Q: The target is the death domain of the human NF-kappa-B p100 subunit: AGPGLSLGDTALQNLEQLLDGPEAQGSWAELAERLGLRSLVDTYRQTTSPSGSLLRSYELAGGDLAGLLEALSDMGLEEGVRLLRGPE

The starting binder is a nanobody, numbered sequentially: EVQLVESGGGLVQPGRSLTLSCAASGFTFGLFFMGWYRQAPGKQRELVAAIMGDETFYADSVKGRFTISRDNAKNSIYLQMNSLRPEDTALYYCAALDSDTAELYWGQGTQVTVSS

The two are predicted to dock like this:
């Protein structure tokens, strides 16, 4: 097991697609703020996938699943919460 | 080709200091986030410190004792480790994240042993 999040690549890819999609467009920036990564928002904006860069940076910074779930729930992104908890 | 080369590990007495270095090559500067991780025998690899842009992040166990820094001109990061304890004994890894591709790279590791 590596440092940070222990989600499958599929779950993270699905979350990236949700956050970069039309319904949640721009919400990755609010997620960055809630995860303590606001200072990196302009950097993420310049990348091919801001949400992918954000999620991997959160993992690199030692972020855990509980913090990610709380942030998504606080934003009202319950679909994101379901994606991380797996198909049920 | 991304390469990460750690150096500066060794055997030191408790209470002493060490500086680890990690030289990076093969990627565009400014797009990489970097950090130090460690793994003690029988334990999971854990964050020690990360530097991403102007932000630094530390594990609680090292706050106040360890400082991560970056030298952009040398394409390197450093870990200043003060007040070392036997619990800091581990193999220390440099990690780099390409923020554009989300690809994570690891070095080979440098051993730090803190013992009387």
């Amino acid at each position: 097991a590596g440092p940070g999040l222990s989600l499958g690549d599929t779950a993270l890819q699905n979350l990236e697609q949700l956050l970069d999609g039309p319904e949640a467009q721009g919400s990755w920036a609010e997620l960055a703020e809630r995860l303590g990564l606001r200072s990196l928002v302009d950097t993420y904006r310049q990348t091919t996938s801001p949400s992918g860069s954000l999620l991997r940076s959160y993992e690199l910074a030692g972020g855990d699943l509980a913090g990610l779930l709380e942030a998504l729930s606080d934003m009202g992104l319950e679909e994101g919460v379901r994606l991380l908890r797996g198909p049920e | 080709e991304v390469q990460l080369v750690e150096s500066g590990g060794g055997l030191v007495q408790p209470g002493r200091s060490l500086t680890l270095s990690c030289a990076a090559s093969g990627f565009t500067f400014g797009l990489f986030f970097m950090g130090w991780y460690r793994q003690a025998p029988g334990k999971q690899r854990e964050l020690v410190a990360a530097i991403m842009g102007d932000e630094t992040f530390y594990a609680d166990s090292v706050k106040g004792r360890f400082t991560i820094s970056r030298d952009n001109a040398k394409n390197s990061i450093y870990l200043q480790m003060n007040s070392l304890r036997p619990e800091d004994t581990a193999l220390y890894y440099c990690a780099a994240l390409d923020s554009d591709t989300a690809e994570l790279y690891w070095g080979q590791g440098t051993q730090v042993t803190v013992s009387s």

A: All structures and binding outcomes discussed here are computed, not measured.

Q: Is the F33V variant worth synthesizing if my goal is tighter binding?

A: Probably not; predicted binding looks unchanged. Binder Phe33 lies against target Leu40, Thr43, Tyr44 and Ser57, whereas valine meets target Leu60. Binder Phe32 takes over much of the vacated surface, which may compensate. The parent sequence stays.

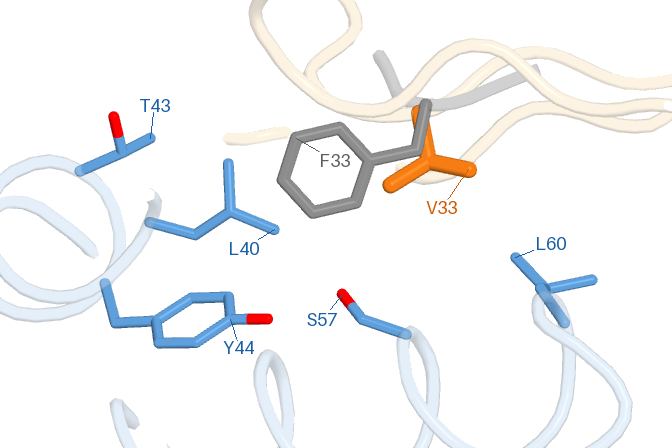
F33V, with the old side chain gray, the new one orange, and target Leu40, Thr43, Tyr44, Ser57 and Leu60 blue. Dashes in these pictures mark polar contacts in a single prediction; only those that persist from model to model count as bonds in the text.

Q: What is the expected affinity change for D100H?

A: Probably a decrease, so it is left out. The binder's Asp100 side chain hydrogen-bonds to target Thr48. Histidine bonds there only through its backbone, perhaps a poor substitute for the carboxylate.

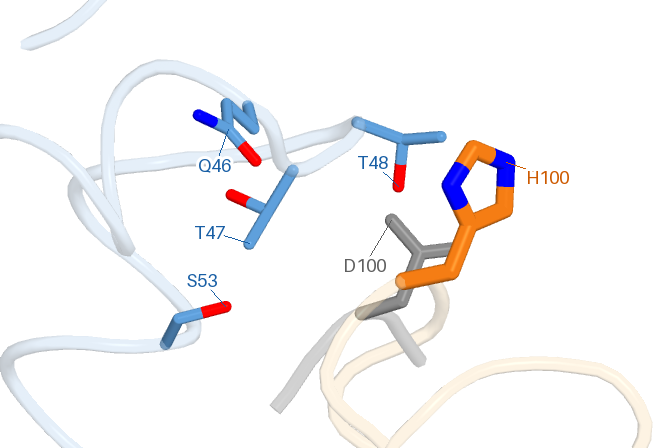
D100H beside target Thr47 and Thr48.

Q: Does A95L enhance binding?

A: No, it is predicted to reduce binding. Binder Ala95 only grazes target Leu60. The leucine variant cannot be placed reliably, so contacts do not explain the loss. Alanine stays.

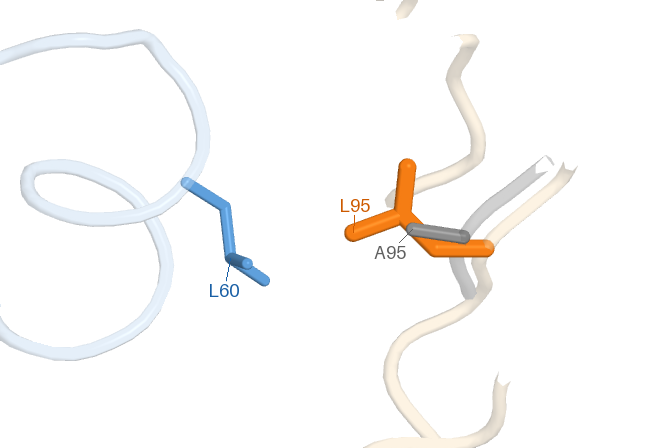
A95L near target Leu60.

Q: Will F33M let the binder engage the target more strongly?

A: No, probably less strongly in the model. Methionine trades the ring's contacts with target Leu40, Thr43 and Tyr44 for Leu60. The binder shifts and its Glu55 loses a hydrogen bond to target Ser39, which may contribute. The parent sequence stands.

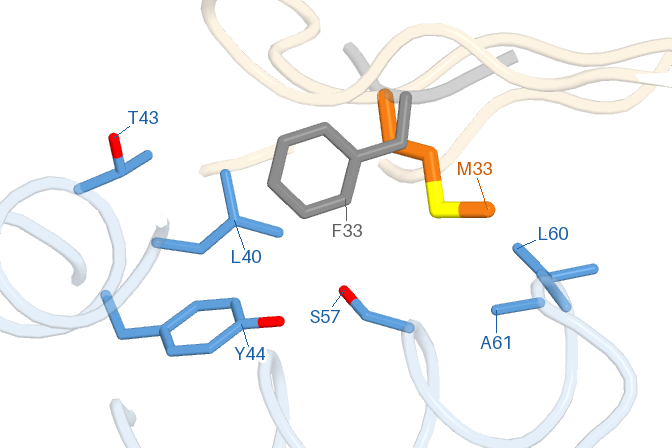
F33M among target Leu40, Tyr44, Ser57 and Leu60.

Q: Say we engineer F33V+M52A into the binder. Gain, loss, or no real change?

A: A large predicted gain, and this becomes the parent sequence. Binder Met52 presses against target Leu40, Ser57, Leu60 and Ala61, while alanine hardly reaches the target. The binder resettles, with its Val33 on target Ser57 and Leu60 and its Phe32 on target Leu40, Thr43 and Tyr44. Since F33V alone is neutral, M52A appears responsible, at least alongside valine. Less bulk may let the surfaces fit better.

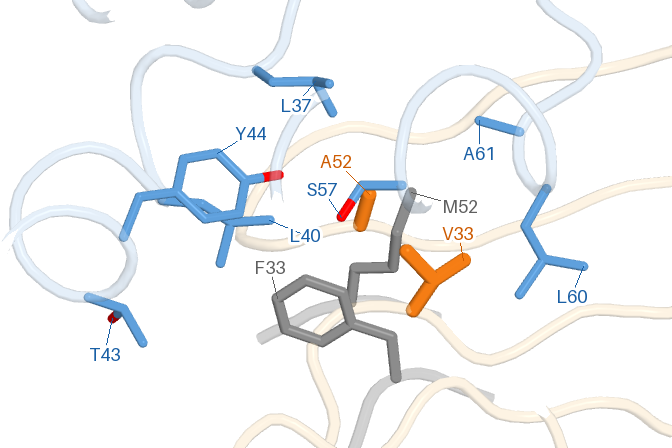
F33V+M52A facing target Leu40, Ser57, Leu60 and Ala61.

Q: Is A52I worth synthesizing for tighter binding?

A: No, it is predicted to bind far worse. Isoleucine adds contact with target Leu37, Leu40 and Ala61, but binder Phe32 loses target Leu40, Tyr44 and Ser53. The larger side chain may prop the surfaces apart, and alanine stays.

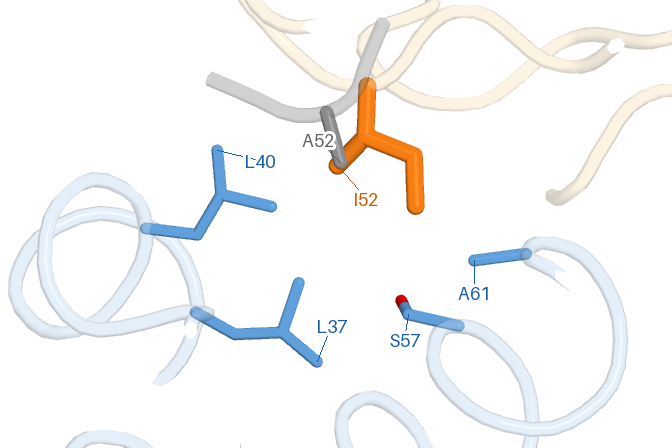
A52I beside target Leu37, Leu40 and Ala61.

Q: What affinity change is expected for G53L+F57A?

A: A large decrease, so neither is kept. In the parent sequence, Gly53 skims target Ser39 and Leu40, and the binder's Phe57 covers target Leu37 and Ala61. Losing that hydrophobic cover could be costly, but the variant has no reliable structure and this trial cannot separate the edits.

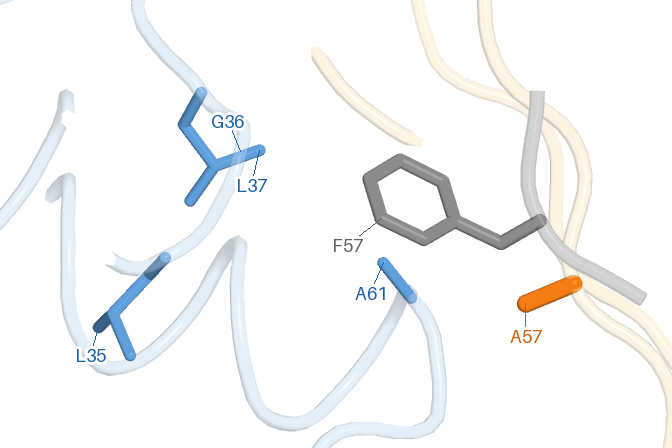
F57A near target Leu37 and Ala61.

Q: Does F32S+V33L enhance binding?

A: No, computed binding falls, and both are dropped. Binder Phe32 spans target Leu40, Thr43, Tyr44 and Ser53, a patch that small, polar serine scarcely reaches. Binder Leu33 keeps valine's partners and adds target Ala61. Lost packing is a plausible cause, though either edit could be responsible.

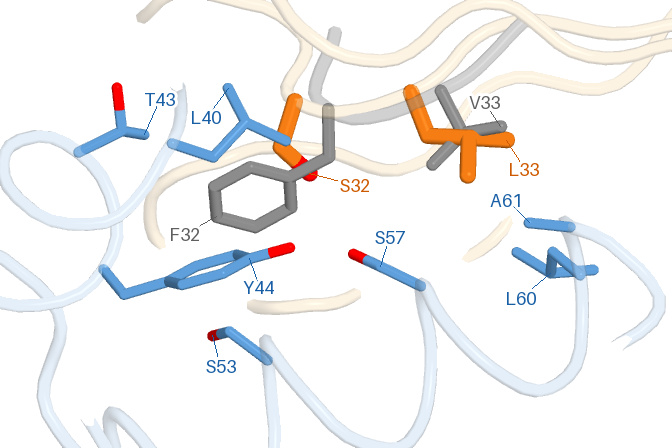
F32S+V33L facing target Leu40, Tyr44, Ser57 and Leu60.

Q: Will D54Y let the binder engage more strongly?

A: No, about as strongly, by prediction. Either residue rests against target Ser39 and hydrogen-bonds to it through the binder backbone, which may explain the tolerance. Aspartate stays.

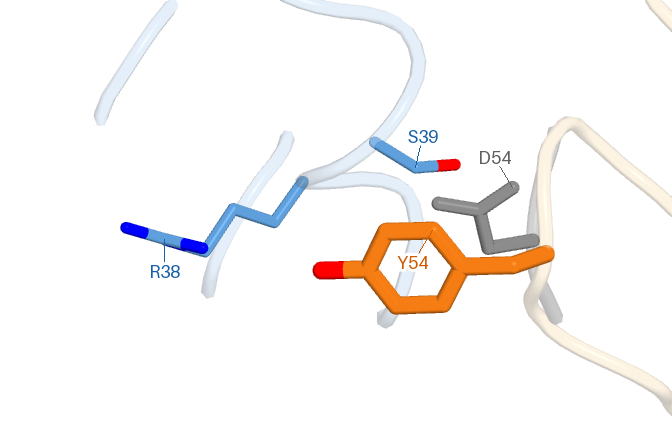
D54Y beside target Arg38 and Ser39.

Q: Say we introduce F32L+L97F. Gain, loss, or no real change?

A: No real change is predicted. Binder Leu32 still covers target Leu40, Thr43 and Tyr44. Binder Phe97 keeps target Arg56 and exchanges Ser57 for Ser53 and Leu60. The packing seems rearranged without being improved, and the parent sequence stands.

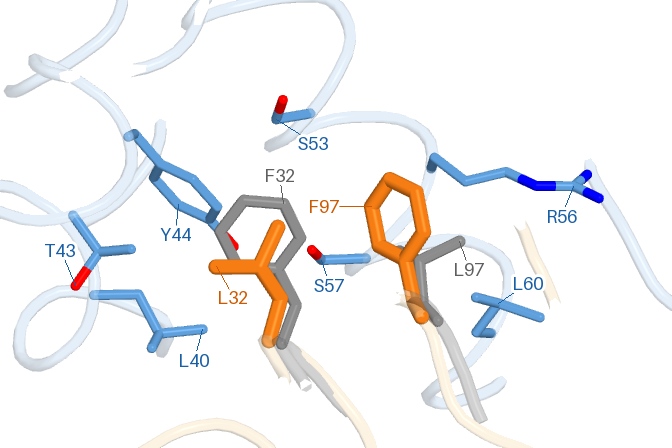
F32L+L97F among target Tyr44, Ser53, Arg56 and Leu60.

Q: Is A50S worth making if I want tighter binding?

A: No, it is predicted to bind worse. Binder Ala50 lightly brushes target Leu60 and Ala61. Serine hydrogen-bonds to the target's Ala61 backbone, but binder Phe32 loses target Leu40. The new bond may not repay the cost of stripping water from a hydroxyl. Alanine stays.

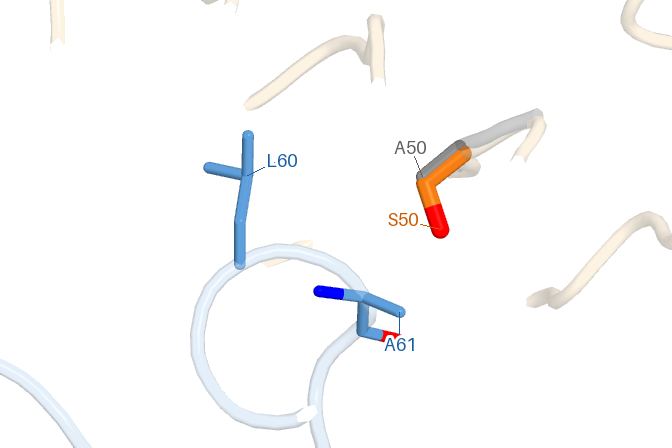
A50S beside target Leu60 and Ala61.

Q: What is the expected affinity change for D54G?

A: A decrease, so aspartate is retained. Glycine preserves the backbone hydrogen bond to target Ser39 but lacks the packing that both aspartate and tyrosine supply there. It may also make the binder loop too flexible.

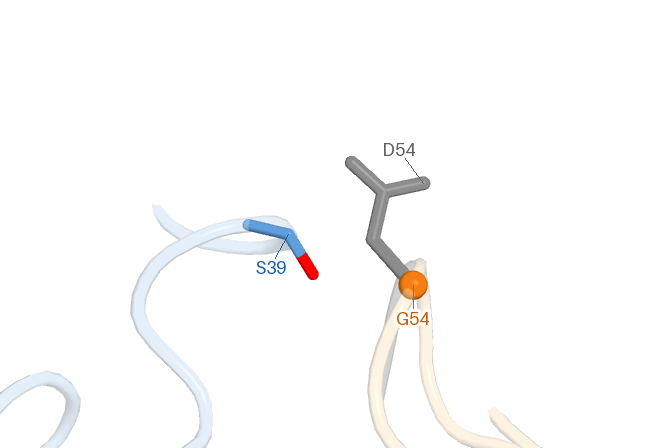
D54G next to target Ser39.

Q: Does F32L alone enhance binding?

A: No, modelled binding is essentially unaltered. Leucine holds on to target Tyr44 and Ser53 while giving up Leu40 and Thr43, suggesting that a sizeable hydrophobic side chain suffices without a ring. The parent sequence keeps phenylalanine.

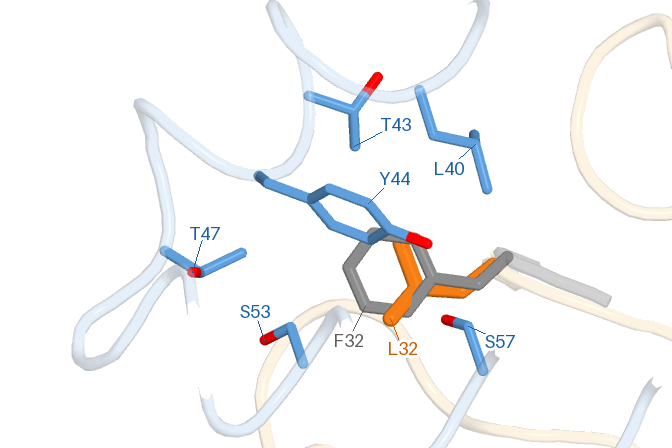
F32L facing target Leu40, Thr43, Tyr44 and Ser53.

Q: Will G53M let the binder engage more strongly?

A: No, about as strongly in the model. Methionine settles against target Ser39 and Leu40, which glycine only skims, and its backbone bonds to that serine. Binder Asp54 loses its own hold on the same serine, so the changes may cancel. Glycine stays.

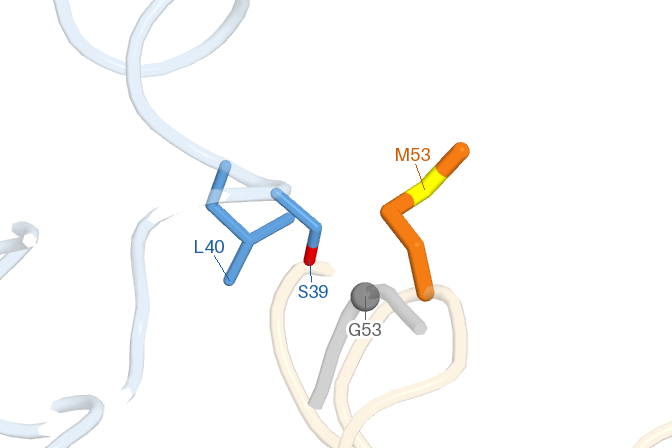
G53M beside target Ser39 and Leu40.

Q: Say we engineer in F32L+E55R. Gain, loss, or no real change?

A: A predicted loss, so neither is kept. Binder Glu55 has little contact here, whereas arginine reaches target Gly36, Tyr58 and Ala61. Binder Leu32 retains target Thr43 and Tyr44. However, the binder shifts, and its Tyr37 loses both packing and a hydrogen bond with target Leu60. Since F32L alone is neutral, E55R or the combination is the likely cause.

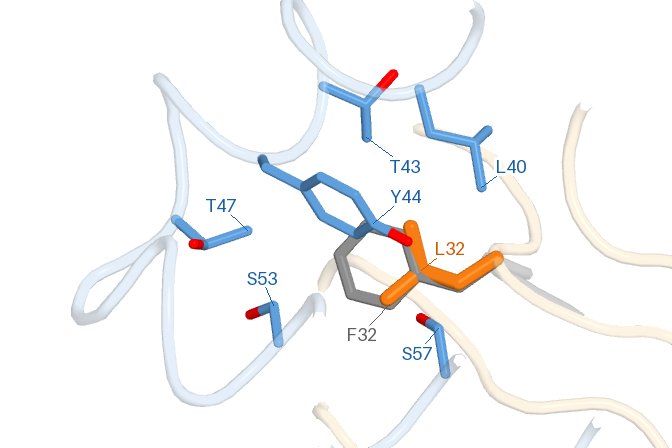
F32L near target Leu40, Thr43 and Tyr44.

Q: Is A102L worth synthesizing for tighter binding?

A: Yes, likely worth it: predicted binding improves, and it joins the parent sequence. Binder Ala102, in CDR3, just brushes target Ser53 and Arg56. Leucine is long enough to sit against that serine, plausibly filling space beside the helix. Binder Ala50 also gains contact with target Ala61.

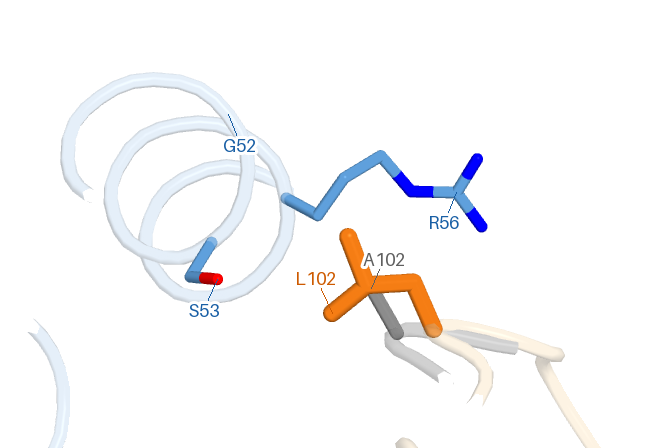
A102L beside target Gly52, Ser53 and Arg56.

Q: What affinity change is expected for A52L?

A: A large decrease, so alanine stays. Leucine reaches target Leu40 and Ser57, but binder Phe32 comes away from target Leu40, Thr43 and Tyr44. As with methionine and isoleucine, bulk at this CDR2 position seems to spoil the surrounding fit.

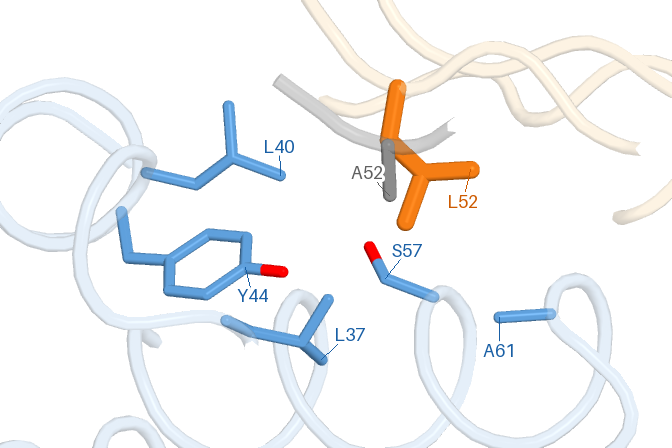
A52L among target Leu40, Tyr44 and Ser57.

Q: Does S99I enhance binding?

A: Yes, it slightly enhances predicted binding and is carried forward. Binder Ser99 has no stable partner. Isoleucine lies against target Tyr44 and Thr47, and its backbone hydrogen-bonds to target Ser53. Binder Phe32 gives up target Tyr44 and Ser53, which may limit the gain.

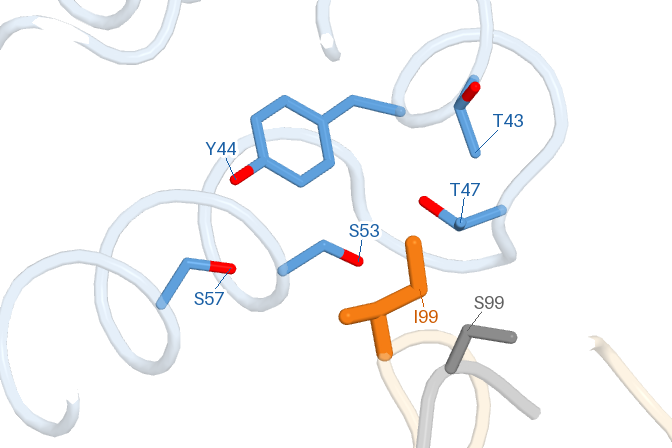
S99I beside target Tyr44, Thr47 and Ser53.

Q: Which design ranks best overall?

A: The one carrying F33V+M52A+S99I+A102L. It is predicted to bind far better than the start, with moderate confidence in its interface. Its sequence is: EVQLVESGGGLVQPGRSLTLSCAASGFTFGLFVMGWYRQAPGKQRELVAAIAGDETFYADSVKGRFTISRDNAKNSIYLQMNSLRPEDTALYYCAALDIDTLELYWGQGTQVTVSS

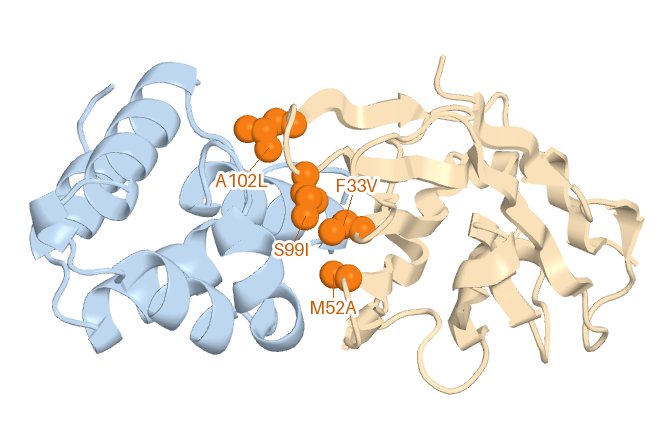
The whole final complex, with the target pale blue, the binder pale orange and side chains that differ from the start as orange spheres.

Q: What does this target want from a binder?

A: The predictions favor hydrophobic side chains along its helices. Binder Phe32 covers target Leu40 and Thr43, though leucine is tolerated in its place. Binder Val33 meets target Ser57 and Leu60, and binder Phe57 covers target Leu37 and Ala61. In CDR3, aliphatic Leu97, Ile99 and Leu102 line the target surface around Tyr44, Ser53 and Arg56.

Hydrogen bonds complete the modelled interface: binder Tyr37 to the backbone of target Leu60, binder Asp54 and Glu55 to target Ser39, and binder Asp100 to target Thr48.

Above all, the predictions favor small alanine at binder position 52. They disfavor bulk there, leucine at binder position 95, serine at 50 and glycine at 54. Less certainly, because the edits come in pairs, they also disfavor serine at 32, arginine at 55 and alanine at 57. A side chain that adds contacts of its own can still lower predicted affinity, so what happens to its neighbours matters too.